# Mutating a nanobody against a PRD domain-containing protein

The target is a PRD domain-containing protein from Vagococcus acidifermentans.

Target sequence: MISNERRGIVDVHTQKAEILTNSPDREALEKTMSFIDGLLSEKDIKPTPVQYVVMMNHVNEMIKRSITQDRLPEFDLEMFADVSEESLGMAMQVVECIGKLSEEEGYLLSIHFETAKNN

Starting nanobody, numbered sequentially: EVQLVESGGGLVQAGGSLRLFCAASGFSLGFFLVAWLRQAPGKRREWVALIAIFGLTNYADSVKDRFTISRDNAKNTVSLQMNSLKPEDTAIYFCARLDDSFRPLWGQGTQVTVSS

Modelled complex:
Amino acid sequence: MISNERRGIVDVHTQKAEILTNSPDREALEKTMSFIDGLLSEKDIKPTPVQYVVMMNHVNEMIKRSITQDRLPEFDLEMFADVSEESLGMAMQVVECIGKLSEEEGYLLSIHFETAKNN
Amino acid sequence: EVQLVESGGGLVQAGGSLRLFCAASGFSLGFFLVAWLRQAPGKRREWVALIAIFGLTNYADSVKDRFTISRDNAKNTVSLQMNSLKPEDTAIYFCARLDDSFRPLWGQGTQVTVSS
């Protein structure tokens, strides 16, 4: 019970360590999160600790897909039409930072920025 | 075993309402982005609604103001309240856990049929 509920959740320090330990490319993950930290600071966006860990887990999955080239399926980008241009723009910069990712990755990541922006 | 099961589908007349449920076993839905999609005969699967872990919701234009997605963490379910149903809403409805794995976890779907 407890382990299933801890996935990106209550114990942020443990979850961060777990994400780093299991990452296929810790250096890329750390570089990307440092880049994200810069974007957040520039826009004065302050995710909660839990929001940050959830986003970090998402970024690690993007890095896995960049390595494996197992692309997300195409989906209706209209589902994300209500995400602000600012949040989408930040996400697209992260996609470029990681590299070798499809456009769909930016739309999914933008939800994390939009959520934190609306704190 | 990790799985999603949709329920609540059926036959309803135009203008009616249905509430769909997506129940998870083997994991907690409250920690994932969850979406409803639908597939009408001869058409591609299309996105209907999503709910993010922290409450952000988005809807396809075709269902906006008629459908409401919500989460019940105590029951480990996500639901889709569908009001003012139209024949064009006829489809198999699927819920999906959209995390950052190689592929979404899908349910088997539930049929919704809206007669005129």

All structures and binding changes come from computational prediction, not measurement.

## Round 1: D100->F, F102->Y

Both mutations lie in the binder's CDR3. D100 rests against target E61 and has a backbone hydrogen bond with target R65, while F102 contacts target T68 and D70. Next to the starting design, the variant is predicted to bind worse. It has no reliable pose, so contacts cannot explain the loss. The starting sequence remains the working design.

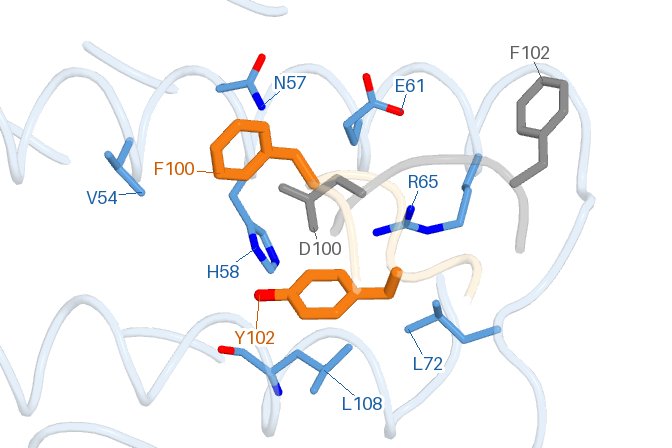
D100->F and F102->Y overlaid on the earlier pose, with old side chains gray, new ones orange and target residues, including H58, E61 and R65, blue. Here and below, any dashes link polar atoms that lie close in one sampled model; the text follows the consensus of the predictions, so the two can differ.

## Round 2: L50->M, D100->R, F102->L

The same CDR3 positions change along with CDR2's L50, which lies against target M79 and F80. This variant is expected to bind more weakly than the working design and is dropped. Its placement is uncertain, though an arginine near target R65 could suffer charge repulsion.

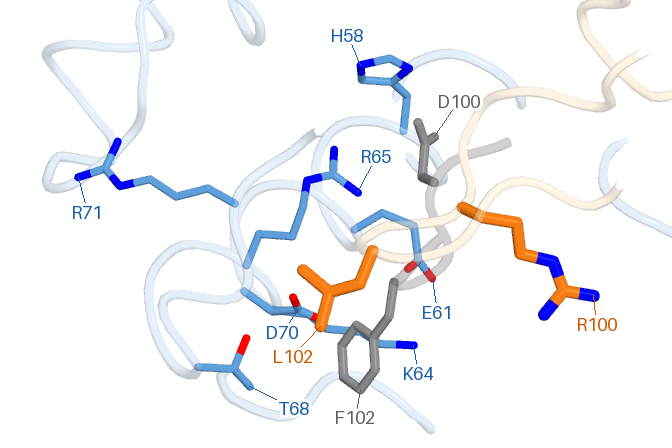
D100->R and F102->L overlaid on the earlier pose, near target E61, R65, T68 and D70.

## Round 3: F54->Q, N58->V, D100->F

In CDR2, F54 covers target V50, Q51, V54 and T115, and N58 grazes target M79, F80, D82 and V83. D100 adjoins target E61 and R65. In this variant, predicted recognition is poorer, so the working design stands. No dependable pose emerges; polar glutamine may suit the target's valines less well, but its effect is not isolated.

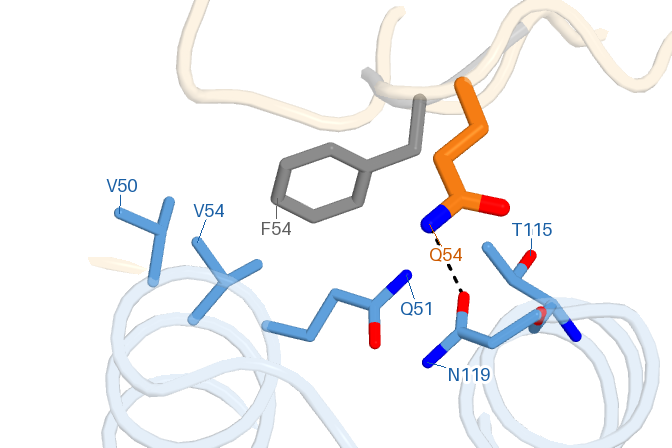
F54->Q beside target V50, Q51, V54 and T115.

## Round 4: F31->W, L98->I, F102->Y

CDR1's F31 touches target E5. In CDR3, L98 has no lasting partner and F102 meets target T68 and D70. When binding is modelled, the result is a gain, and this variant becomes the working design.

W31 now contacts target G8 and V50, I98 brushes target M79, and Y102 settles against target P73, F75 and L108. Framework W47 adds target E78. Seating aromatic rings on nonpolar surfaces probably helps, although no single mutation can take the credit.

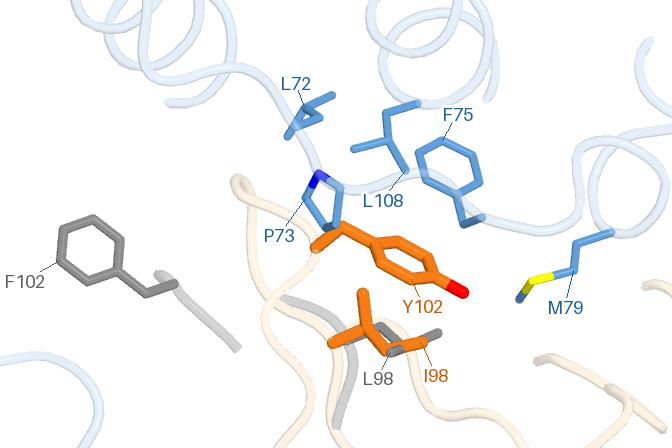
F102->Y and L98->I near target P73, F75, M79 and L108, with the old binder overlaid on the new pose.

## Round 5: D100->M, P104->K

Binder D100 now hydrogen-bonds to target N57 and H58, leans on H58 and E61, and keeps its backbone bond with R65. P104, also in CDR3, makes no persistent contact. Next to the working design, the variant is predicted to bind better, and both mutations are kept.

M100 lies against target H58 and H112 with the backbone bond intact, while K104 finds no steady partner. Flexible methionine fitting against histidine rings is the likelier cause, though the mutations are not separated.

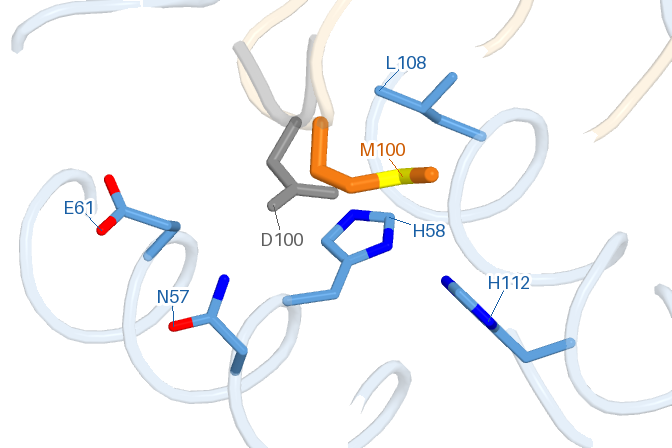
D100->M among target N57, H58, E61 and H112.

## Round 6: S101->G

CDR3's S101 hydrogen-bonds to target R65. The variant is expected to bind far more weakly than the working design and is discarded. G101 only skims R65, the binder shifts, and its L50 leaves target F80. Losing the hydroxyl is the probable cause, and glycine may also loosen the loop.

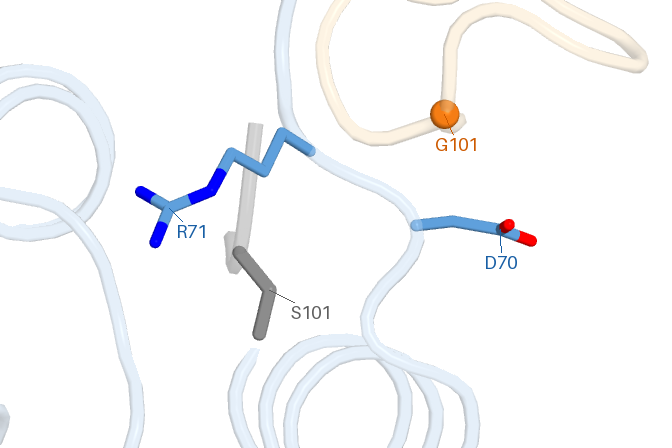
S101->G near target D70 and R71, with the old binder overlaid on the new pose.

## Round 7: S101->Y, R103->K

In CDR3, S101 bonds to target R65 and R103 lightly touches target E61. In this variant, predicted recognition is far poorer, and neither mutation is kept. The pose is unresolved, but tyrosine may be too large to reproduce serine's bond.

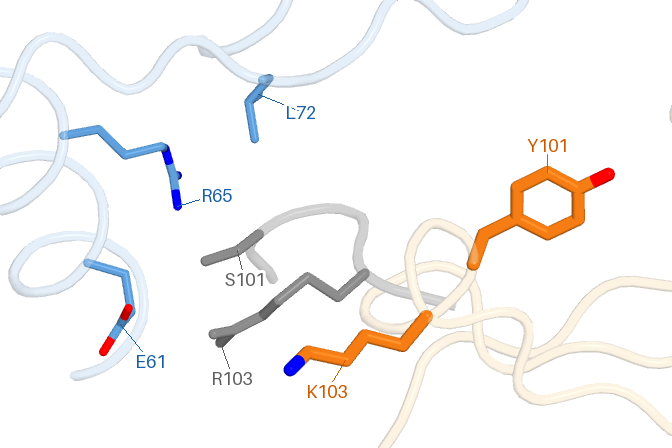
S101->Y and R103->K overlaid on the earlier pose, near target E61, R65 and L72.

## Round 8: N58->Y, S101->Q

Binder N58 hydrogen-bonds to the target backbone at E78 and M79 and rests on D82; S101 bonds to target R65. Modelling shows a large loss in binding, so the working design stays.

In a shifted pose, Y58 contacts target M79, F80, V83 and I111, while Q101 merely grazes target R65 and its neighbours. Binder Y102 loses target F75, and binder R44 gains a salt bridge with target E74. The new contacts apparently cannot replace the hydrogen bonds.

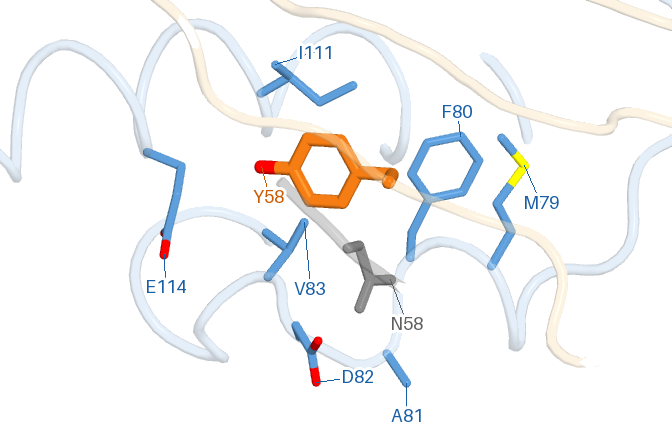
N58->Y beside target M79, F80, V83 and I111.

## Round 9: N58->D, S101->D, Y102->H

The hydrogen-bonding N58 and S101 change together with Y102, which lies on target P73 and F75. Next to the working design, the variant is predicted to bind far worse and is set aside. It cannot be placed reliably. Aspartate at 58 lacks asparagine's hydrogen-bond donor and might be repelled by target E78 and D82.

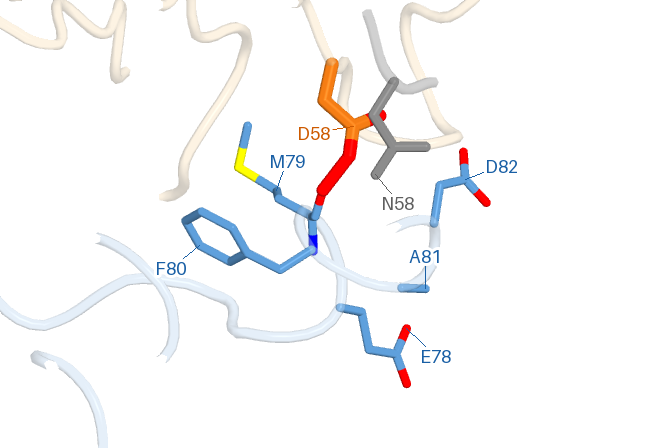
N58->D beside target E78, M79 and D82.

## Round 10: W31->F, M100->S, Y102->F

W31 contacts target G8, V10, V50 and V54; M100 meets target H58, H112 and R65; Y102 covers target P73 and F75. Much weaker binding is expected, and the working design is retained.

F31 touches target R7 instead, S100 loses target H112, and binder L50 loses target F80. F102 keeps its contacts and adds target M79, F80 and L108, so the smaller side chains at 31 and 100 are plausible, unproven causes.

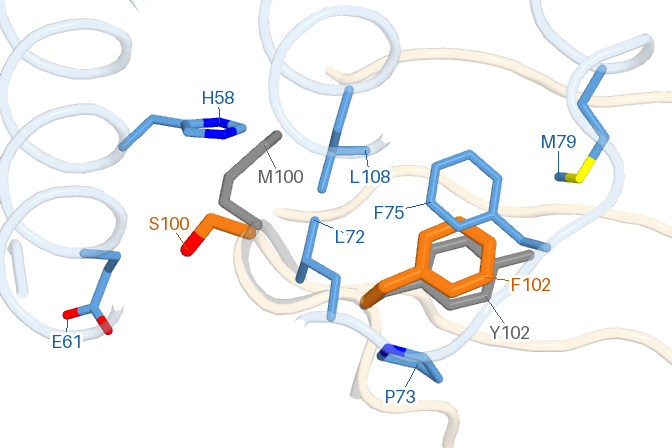
Y102->F and M100->S near target H58, P73, F75 and L108.

## Round 11: S101->F

Phenylalanine replaces the serine that bonds to target R65. In this variant, computed recognition is far poorer, and the mutation is rejected. There is no trustworthy pose, but since tiny glycine and bulky phenylalanine each fail alone, serine's hydroxyl probably matters.

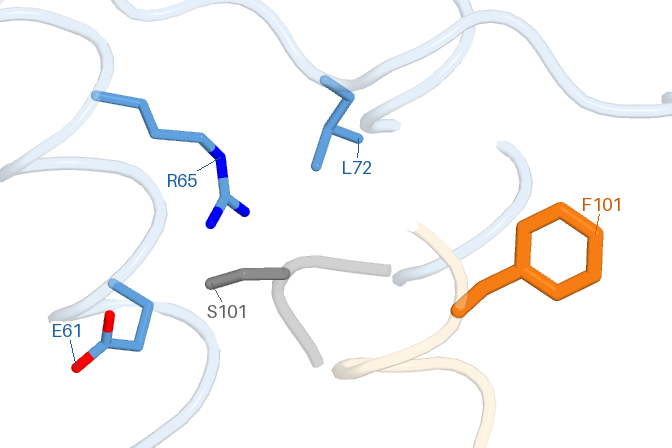
S101->F overlaid on the earlier pose, near target E61, R65 and L72.

## Round 12: N58->G, S101->L

N58 holds the target backbone at E78 and M79, and S101 holds target R65. Modelled binding falls far below that of the working design, which stands. The geometry is uncertain, but neither replacement can form a side-chain hydrogen bond, which may explain the loss.

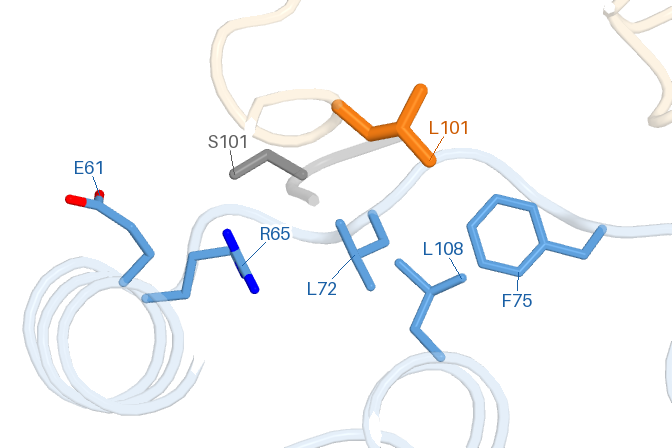
S101->L near target E61, R65, L72 and F75.

## Round 13: N58->T, Y102->D

N58 bonds to the target backbone at E78 and M79, while Y102 rests on target P73 and F75. Next to the working design, the variant is predicted to bind far worse and is dropped.

The binder moves: T58 touches target M79 without the bonds, D102 barely reaches target D70, and F54 leaves target V54. A carboxylate is probably a poor substitute for a ring on the target's nonpolar patch.

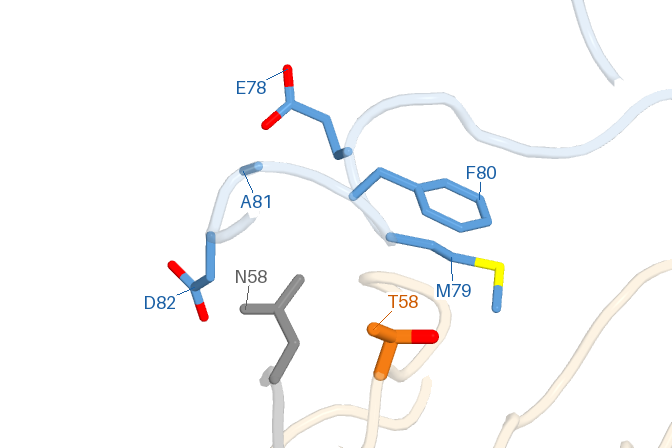
N58->T beside target E78, M79 and D82.

## Round 14: I53->V, N58->R, Y102->D

CDR2's I53, which grazes target V54, changes alongside the backbone-binding N58 and the Y102 that covers target P73 and F75. The variant is expected to bind far more weakly, and nothing is carried forward.

In an altered pose, V53 contacts target V54 and R58 contacts target M79, but D102 has no stable partner and S101 loses target R65. Losing the ring and the hydrogen bonds likely outweighs the new packing.

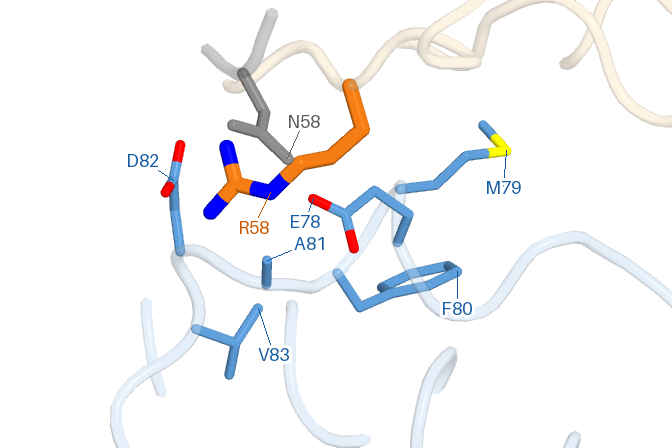
N58->R beside target E78, M79, D82 and V83.

## Round 15: L33->H

CDR1's L33 makes only glancing contact with target F80, L108 and I111. In this variant, predicted recognition is far better, and it becomes the working design.

H33 sits against target F80. Binder I53 now engages target V54, Y102 adds target M79, and M100's backbone bond moves from target R65 to H58. The flat histidine ring may fit F80 better than leucine does, letting neighbouring loops settle.

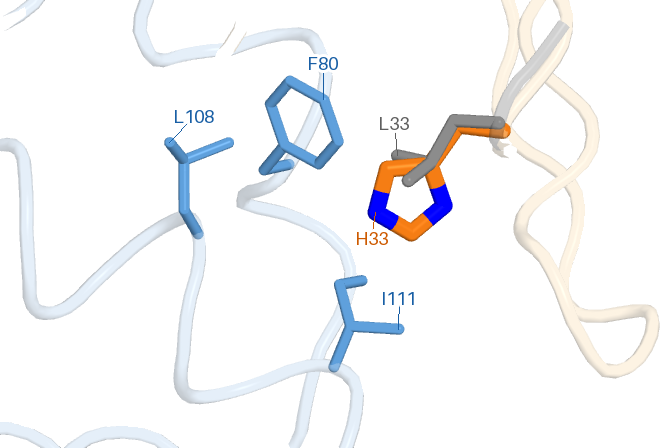
L33->H beside target F80, L108 and I111.

## Round 16: R103->I

Binder R103 now forms a salt bridge with target E61. When binding is computed, the result is a large loss, and arginine stays. I103 has no lasting contact, and the pose shifts, separating binder W31, H33 and L56 from target V50, F80 and I111, respectively. The charge pair probably helps orient the whole binder.

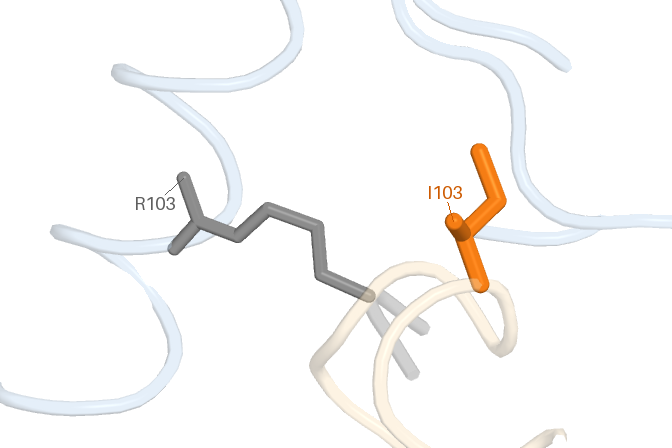
R103->I, with the old binder overlaid on the new pose.

## The design with F31->W, L33->H, L98->I, D100->M, F102->Y and P104->K

The best design combines rounds 4, 5 and 15. It is predicted to bind far better than the starting nanobody, with a confidently modelled interface.

Final sequence: EVQLVESGGGLVQAGGSLRLFCAASGFSLGWFHVAWLRQAPGKRREWVALIAIFGLTNYADSVKDRFTISRDNAKNTVSLQMNSLKPEDTAIYFCARIDMSYRKLWGQGTQVTVSS

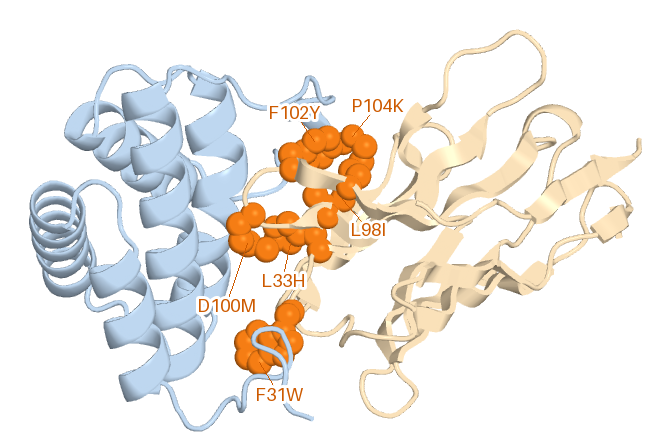
The final complex, with the target pale blue, the binder pale orange and side chains that differ from the start as orange spheres.

The predictions favor rings and nonpolar side chains on two target patches. Binder W31, I53 and F54 cover the area around target V50 and V54, while binder H33, W47, L50 and Y102 cover that around target F75, M79 and F80. Binder M100 meets target H58, and L56 meets target I111 and E114. Only H33's benefit is isolated, and W47 and L56 are never varied.

The predictions also favor three polar anchors on the binder: asparagine at 58 for the target backbone at E78 and M79, serine at 101 for target R65, and arginine at 103 for target E61. Single mutations support the latter two, whereas N58 changes only in combinations. The predictions argue against removing these anchors and, less certainly, against aspartate at 102 or smaller side chains at 31 and 100.